# Designing a minibinder against Rep protein

The target is Rep protein from Pseudomonadota.

Target sequence: MRTEYLTHKGTENILHAIDYAKYIGYNLNTFVTITFDKCFKLNADEIFIKIRESYRRWLTNACSRKNLPKCKPYWLFVFENPHGFTHVHWLVHVPIELEKEFKRKVPKWVKKRKDNVFKHSIDIRQVNIYTDKVLANYLVKGVTPKSIDYFNLQKYAAYQGWFRGRRSMVSHALSLKARRKAAFKASRDRHKWAKRHPELAARYRKPSWYDLKKTVPQVSGLKTFPYQKQFRGKLKRSSAPRRRYCVYRTRRTAA

Starting binder sequence: MTKEEAIKKLEKYSEALDKEPDKEVIKEALDFVEEVLKKERESKKVEKYKRKLSKFLKAFEKGELDDEDVENLVGWAIAYLKGKDGEFFDEEE

Backbone model:
């Protein structure tokens, strides 16, 4: 299955899952970007399934070894292909006691698949809970143009290339089904996390303006939207005979 | 060998992640886990563990397990000896 954009539903699912993870106390505190060799472009989703399985097994066994409560896998991801190199943005919960070990393990899981041909193909960063909305907007920058205004993504949205396979997903514990079972509604509940989990609110400090510049990784490139920006500038639509597509001038935007 | 000794040996391996493991020490501790399983009360879970552990011990002896498989096997064994849940590395979804 080949797609050009994140769907409206996929985008909403990601944004609400981030809010829900905080609401239940399992904030997505670790941001991983894996860049795949171009020879693996068509099977990057299959490779990443195995990397996620390594994470799941490791998480359970590491919690047992450290005498920590069992932790379900809480994560989401988005695939992008803006410069001909497929990469995945993976936002994942890692218990604080296990963060250093996780950083050592991810390169091993990737190397096992023999898809790491570049020294800088893996980027792992910690996420400040107070700045996760900036990161959330960055993650969904490949949103379908029809939904940019709905999600207020005008400053972030950029074409991220086509992708074959599952472009985005949230783990079962953060799924729409799980959120409905918990009666979670993002519009009502997104701000309740700090009162529900005061230890999380105390663990992080609110960022300065200077800190906000450091939240979003610089690994991904930016793409100009192909022709979609003209319609948001109130461009009159053509009444010409039906063609397969319309060609418009493109503009470059920063992401 | 005691349960506590087996846990110590397996944890030493897990903590020294970037060193060559002493395969004889790991094998001895895993053989102990296999003996513990053989003495356990029968259940679907115990029989699954017996089959999988025997399979992977044979692969371990032949050098057919990669580092991640060994780490997962050791991690599961530690969890099992502590009476906790562990993930066996070839578990199906």
């Amino acid at each position: 299955m080949r797609t050009e954009y994140l769907t409206h539903k996929g985008t909403e699912n990601i944004l609400h899952a981030i809010d829900y993870a905080k609401y239940i106390g399992y904030n997505l505190n670790t941001f991983v970007t894996i860049t795949f060799d171009k020879c693996f472009k068509l099977n990057a989703d299959e490779i990443f399934i195995k990397i996620r399985e390594s994470y799941r097994r490791w998480l359970t066994n590491a919690c047992s070894r450290k005498n920590l409560p069992k932790c379900k896998p809480y994560w989401l991801f988005v695939f992008e292909n803006p410069h001909g190199f497929t990469h995945v943005h993976w936002l994942v919960h890692v218990p604080i006691e296990l963060e250093k070990e996780f950083k050592r393990k991810v390169p091993k899981w990737v190397k096992k698949r023999k898809d790491n041909v570049f020294k800088h193909s893996i980027d792992i960063r910690q996420v400040n809970i107070y700045t996760d909305k900036v990161l959330a907007n960055y993650l969904v920058k490949g949103v379908t143009p029809k939904s940019i205004d709905y999600f207020n993504l005008q400053k972030y949205a950029a074409y991220q290339g086509w992708f074959r396979g599952r472009r985005s997903m949230v783990s079962h514990a953060l799924s729409l089904k799980a959120r409905r079972k918990a009666a979670f509604k993002a519009s009502r509940d997104r701000h309740k996390w700090a009162k529900r989990h005061p230890e999380l609110a105390a663990r992080y400090r609110k960022p300065s303006w200077y800190d906000l510049k450091k939240t979003v990784p610089q690994v991904s490139g930016l793409k100009t939207f192909p022709y979609q920006k003209q319609f948001r500038g109130k461009l009159k639509r053509s009444s010409a005979p039906r063609r397969r597509y319309c060609v418009y001038r493109t503009r470059r935007t920063a992401a | 060998m005691t349960k506590e000794e087996a846990i110590k040996k397996l944890e030493k391996y897990s903590e020294a992640l970037d060193k060559e493991p002493d395969k004889e020490v790991i094998k001895e501790a895993l053989d102990f886990v296999e003996e513990v399983l053989k003495k356990e009360r029968e259940s679907k879970k115990v029989e699954k563990y017996k089959r999988k552990l025997s399979k992977f011990l044979k692969a371990f002896e032949k050098g057919e397990l990669d580092d991640e498989d060994v780490e997962n096997l050791v991690g599961w064994a530690i969890a099992y000896l502590k009476g906790k849940d562990g993930e066996f590395f070839d578990e199906e979804e």

All structures and effects on binding are computed predictions, not measurements.

## Trial 1

Problem: The binder's loop residue Lys84 rests against target Ser64. Asp85 bonds to Ser64 through its backbone and pairs with target Lys70, while Glu87 contacts target Arg56, Arg57, Thr60 and Asn61. What happens with alanine, tyrosine and leucine in their respective places?

Solution: Predicted binding is greatly reduced, with no reliable pose. Losing two acids beside basic target residues may contribute. The starting design remains the parent sequence.

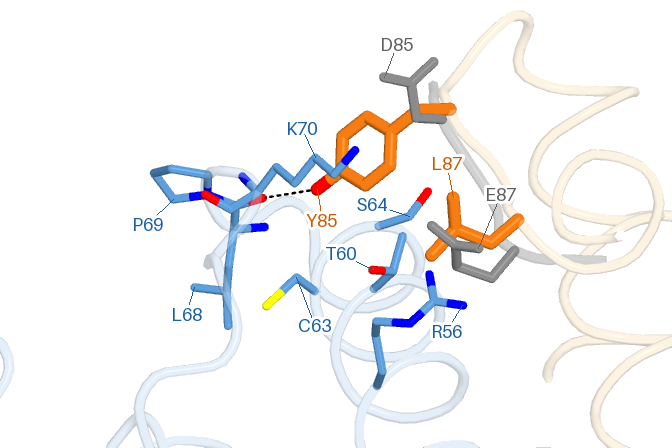
Tyrosine and leucine in place of Asp85 and Glu87 near target Arg56, Ser64 and Lys70, with old side chains gray, new ones orange and the target blue. Dashes in these pictures mark polar contacts in a single prediction; the description keeps to bonds found in a majority of the models.

## Trial 2

Problem: Binder Glu68, in helix 4, hydrogen-bonds to target Ser54 and pairs with Lys112. Lys84 touches target Ser64, and Glu91 pairs with Arg56. How do tyrosine, arginine and aspartate fare in place of Glu68, Lys84 and Glu91?

Solution: The calculation strongly disfavors them and cannot place the binder confidently. Tyrosine cannot form the Lys112 salt bridge, one possible cause.

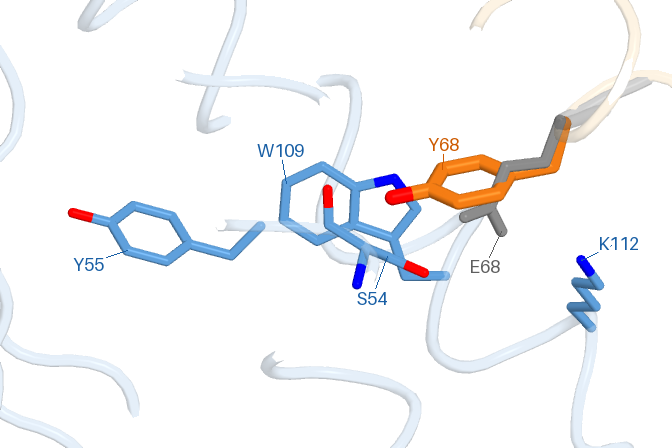
Tyrosine in place of Glu68, overlaid on the earlier pose near target Ser54 and Lys112.

## Trial 3

Problem: Binder Glu68 contacts target Ser54 and Lys112, Gly75 grazes Asn61, and Phe89 has no lasting contact. What follows from aspartate in place of Glu68, serine in place of Gly75 and proline in place of Phe89?

Solution: Predicted binding is improved, and this becomes the parent sequence. Asp68 pairs with target Lys105 and Lys112 and lies against Lys108. Ser75 and Ser14 hydrogen-bond to target Arg65, while Pro89 makes no lasting contact. Binder Glu71 gains a salt bridge to Arg104, though it nears the target's like-charged Glu101. The added polar contacts probably help, but credit cannot be divided.

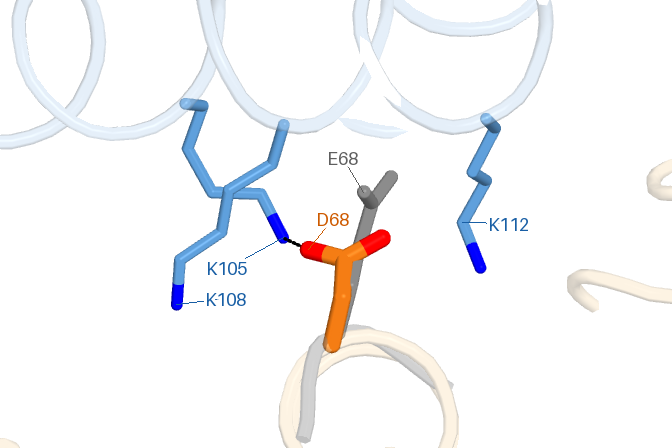
Aspartate in place of Glu68 near target Lys105, Lys108 and Lys112, with the old binder overlaid on the new pose.

## Trial 4

Problem: Binder Asp66 pairs with target Lys112, Ile78 lies against Arg65, and Gly86 brushes Thr60 and Asn61. What do glycine, alanine and histidine do in their respective places?

Solution: The changes are predicted to be beneficial and join the parent sequence. Gly66 gives up the salt bridge, Ala78 still touches Arg65, and His86 remains peripheral. Binder Lys82 gains a hydrogen bond to target Asn67, and Ser14 now packs against Arg65 instead of bonding to it. These contacts do not clearly explain the gain.

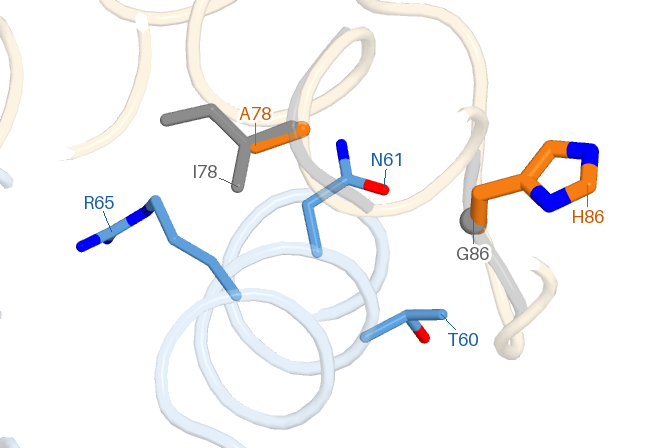
Alanine and histidine in place of Ile78 and Gly86, near target Thr60, Asn61 and Arg65.

## Trial 5

Problem: Binder Ser75 hydrogen-bonds to target Arg65, Lys84 touches Ser64, and Asp85 contacts Ser64 and Lys70. What about threonine in place of Ser75 and glutamate in place of both Lys84 and Asp85?

Solution: Predicted binding is much reduced, and the pose is uncertain. The hydroxyl at 75 and acid at 85 survive, so altered shape or the charge reversal at 84 may be responsible.

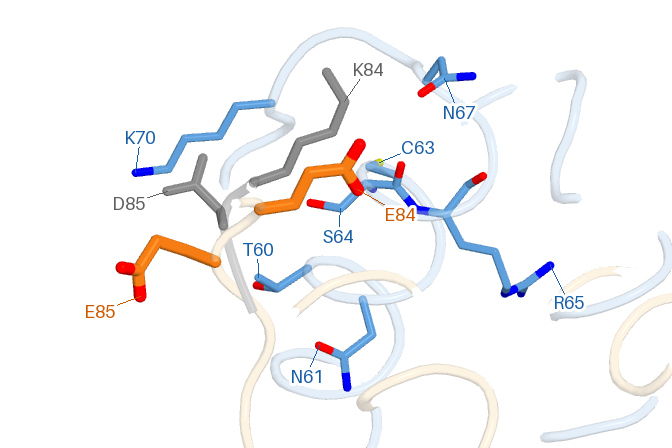
Glutamate in place of Lys84 and Asp85, overlaid on the earlier pose near target Ser64 and Lys70.

## Trial 6

Problem: Binder Trp76 grazes target Asn61, Asp85 contacts Ser64 and Lys70, and Asp90 pairs with Arg57. How do glycine, leucine and phenylalanine fare in their respective places?

Solution: They are predicted to be highly deleterious, leaving no dependable pose. Two acids disappear, and glycine may also loosen helix 4.

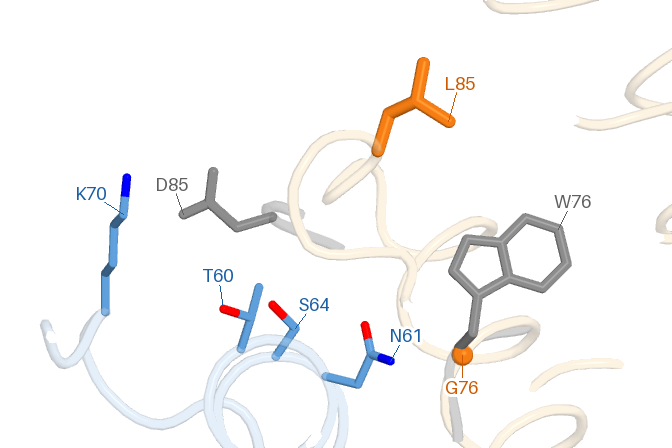
Glycine and leucine in place of Trp76 and Asp85, overlaid on the earlier pose near target Asn61, Ser64 and Lys70.

## Trial 7

Problem: Binder Ser75 hydrogen-bonds to target Arg65. What is the effect of alanine in place of Ser75?

Solution: This variant is predicted to bind far more weakly. Ala75 has no stable contact, and the binder shifts. Its Ser14, Ala78 and Lys82 lose contacts with Arg65, while Lys84 and His86 form hydrogen bonds to target Ser64. In this parent sequence, the small hydroxyl side chain appears to hold Arg65 in position.

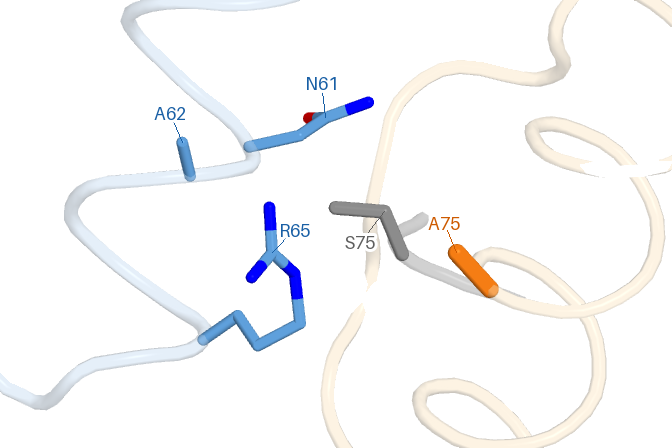
Alanine in place of Ser75, near target Asn61, Ala62 and Arg65.

## Trial 8

Problem: Binder Trp76, Lys84 and Asp90 meet target Asn61, Ser64 and Arg57, the first only lightly. What happens with glutamine, arginine and glutamate in their respective places?

Solution: The calculation heavily disfavors the set and finds no convincing pose. Charges are preserved, which suggests that side-chain size or shape matters.

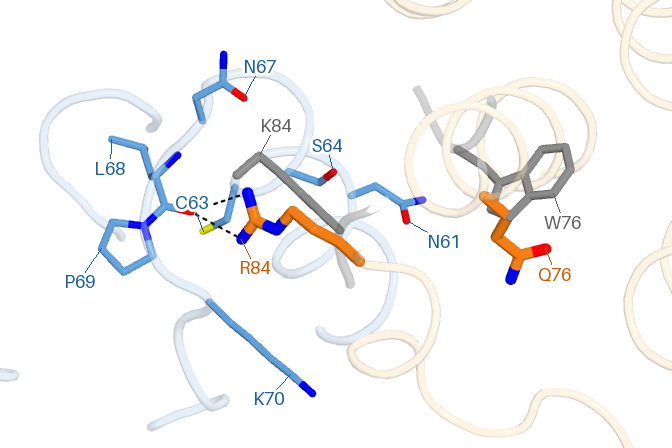
Glutamine and arginine in place of Trp76 and Lys84, near target Asn61, Ser64 and Asn67.

## Trial 9

Problem: Binder Lys82 lies along target Arg65, hydrogen-bonding to its backbone and to Asn67. What does alanine in place of Lys82 do?

Solution: Predicted binding is sharply reduced, with no reliable placement. Alanine has neither lysine's reach nor its amino group, so those bonds probably anchor this end of helix 4.

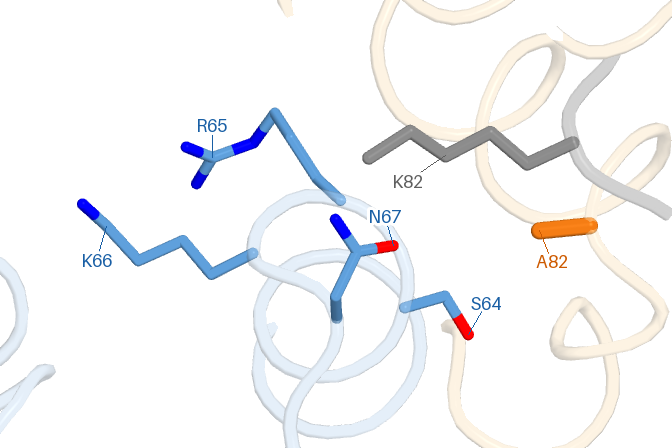
Alanine in place of Lys82, overlaid on the earlier pose near target Arg65 and Asn67.

## Trial 10

Problem: Binder Ser14, in helix 1, and Ser75 both contact target Arg65. Glu87 pairs with Arg56 and Arg57 and meets Thr60 and Asn61. What about aspartate, glycine and tyrosine in place of Ser14, Ser75 and Glu87?

Solution: Together they are predicted to be very deleterious, and the pose is unresolved. Removing the hydroxyl at 75 and the acid at 87 could both contribute.

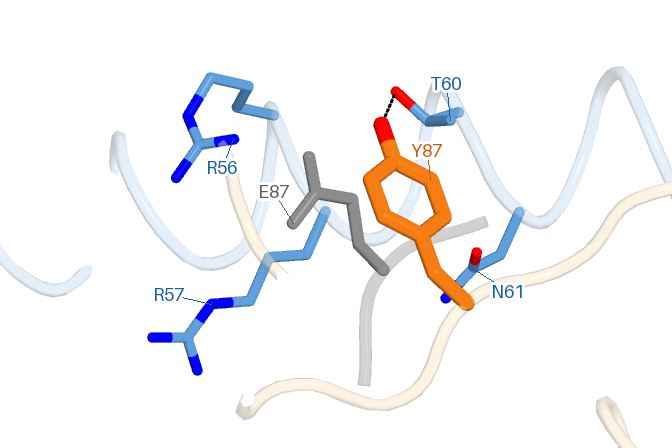
Tyrosine in place of Glu87, near target Arg56, Arg57, Thr60 and Asn61.

## Trial 11

Problem: Binder His86 brushes target Thr60 and Asn61, Glu87 pairs with Arg56 and Arg57, and Asp90 with Arg57. How does the loop respond to arginine in place of Glu87 and glycine in place of His86 and Asp90?

Solution: The design is predicted to bind much more weakly, without a credible pose. A positive charge facing two target arginines is probably repelled.

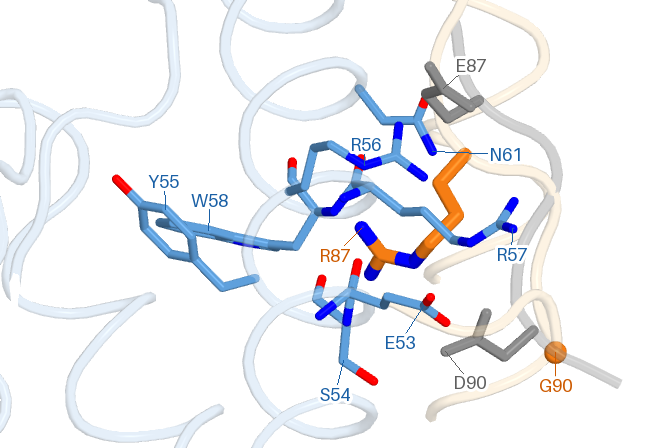
Arginine and glycine in place of Glu87 and Asp90, overlaid on the earlier pose near target Arg56 and Arg57.

## Trial 12

Problem: Binder Glu11 grazes target Arg65, Asp68 pairs with Lys105 and touches Lys108, and Ala78 rests on Arg65. What follows from arginine, asparagine and valine in their respective places?

Solution: Predicted binding is greatly reduced, and no trustworthy pose emerges. Making the binder more positive plausibly hurts against this basic surface, though valine may contribute.

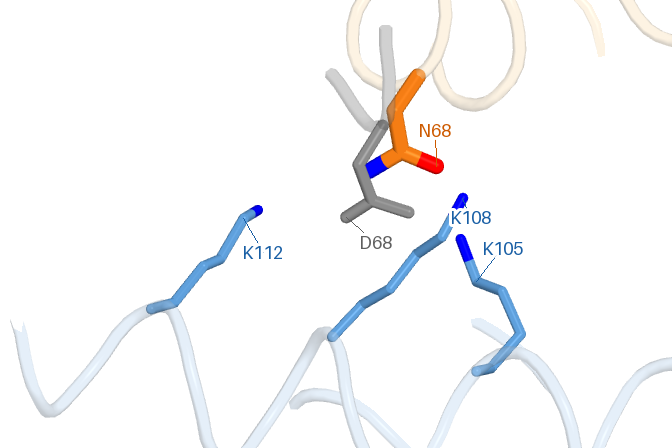
Asparagine in place of Asp68, overlaid on the earlier pose near target Lys105, Lys108 and Lys112.

## Trial 13

Problem: Binder Glu71 pairs with target Arg104, Lys105 and Lys108, close to Glu101. Glu11 grazes target Arg65, and Lys84 touches Ser64. What happens with aspartate in place of Glu71 and arginine in place of Glu11 and Lys84?

Solution: The calculation strongly disfavors this variant and leaves its position uncertain. Aspartate may fall short of its partners, but both arginines also appear in earlier disfavored sets.

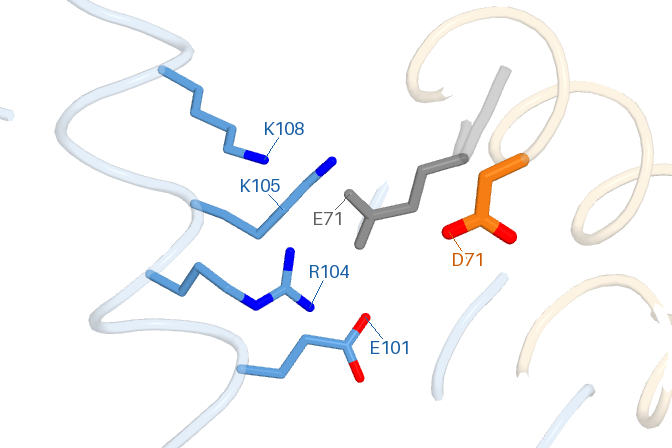
Aspartate in place of Glu71, overlaid on the earlier pose near target Glu101, Arg104, Lys105 and Lys108.

## Trial 14

Problem: Binder Asp85 touches target Lys70 and bonds to Ser64 through its backbone. What is the effect of asparagine in place of Asp85?

Solution: The change is predicted to be highly deleterious. Asn85 keeps no lasting contact, and the binder shifts as in trial 7, losing contacts with target Arg65. Since the two side chains are similar in size, charge near Lys70 probably matters. Glutamate's result in trial 5 leaves open whether length matters too.

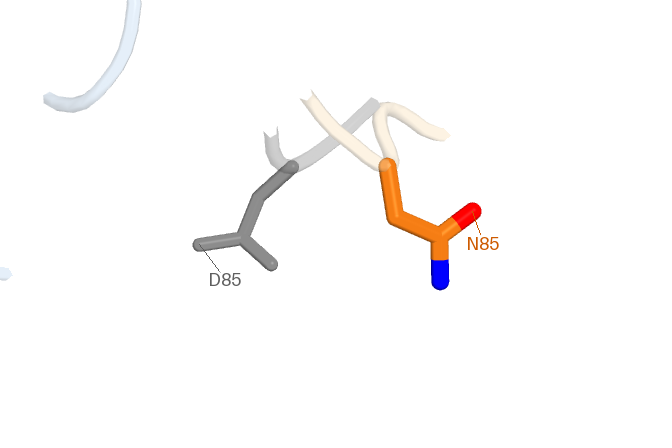
Asparagine in place of Asp85, with the old binder overlaid on the new pose and no target residue close enough to show.

## Trial 15

Problem: Binder Ser14 sits against target Arg65. What does leucine in place of Ser14 do?

Solution: Predicted binding is improved, and the change is kept. Leu14 packs against Arg65, now joined by Ser75. Binder Ala79 gains contact with target Asn61, and Glu87 hydrogen-bonds to Thr60. Leucine probably covers arginine's hydrocarbon stem better, outweighing lost contacts from binder Leu17, Glu71 and Asp90 to target Arg104, Lys108 and Arg57, respectively.

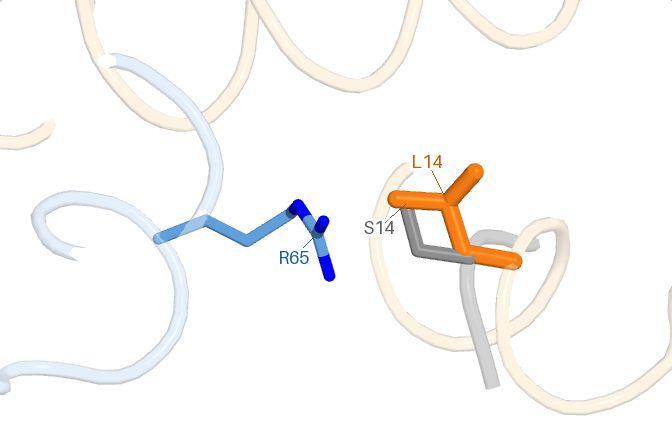
Leucine in place of Ser14, beside target Arg65.

## The resulting design

The best design comes from trial 15 and carries the changes from trials 3, 4 and 15. It is predicted to bind far more tightly than the start, with a confidently modelled interface.

Final binder sequence: MTKEEAIKKLEKYLEALDKEPDKEVIKEALDFVEEVLKKERESKKVEKYKRKLSKFLKAFEKGELGDDDVENLVSWAAAYLKGKDHEFPDEEE

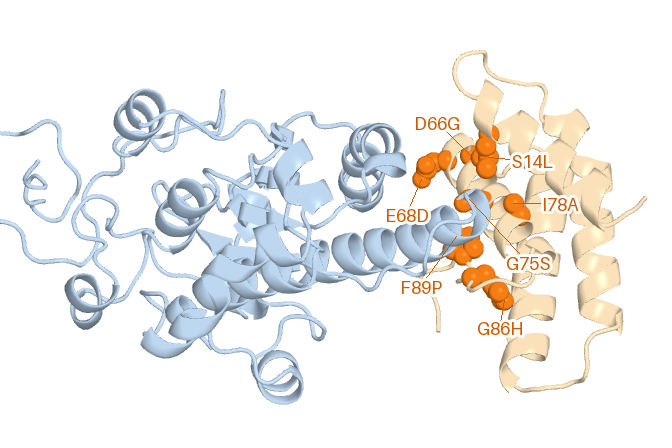
The final complex, with the target pale blue, the binder pale orange and changed side chains as orange spheres.

## What the target wants

The predictions favor surrounding target Arg65 with hydrophobic leucine at binder position 14, a small hydroxyl at 75 and lysine's long hydrogen-bond donor at 82. They also favor aspartate at 85, beside target Lys70. Single changes support all four choices.

Other preferences rest on contacts and combined changes. Acids at binder positions 68, 69 and 71 meet target Arg104, Lys105 and Lys112, while those at 87 and 91 meet Arg56 and Arg113. Binder Trp76, Ala78, Ala79 and Lys84 pack along the target helix bearing Asn61, Ser64 and Arg65.

The calculations argue against alanine at 75 or 82, asparagine at 85 and, less directly, neutralizing or reversing the interface acids. Not every salt bridge is needed, since those from positions 66 and 90 disappear in favored designs.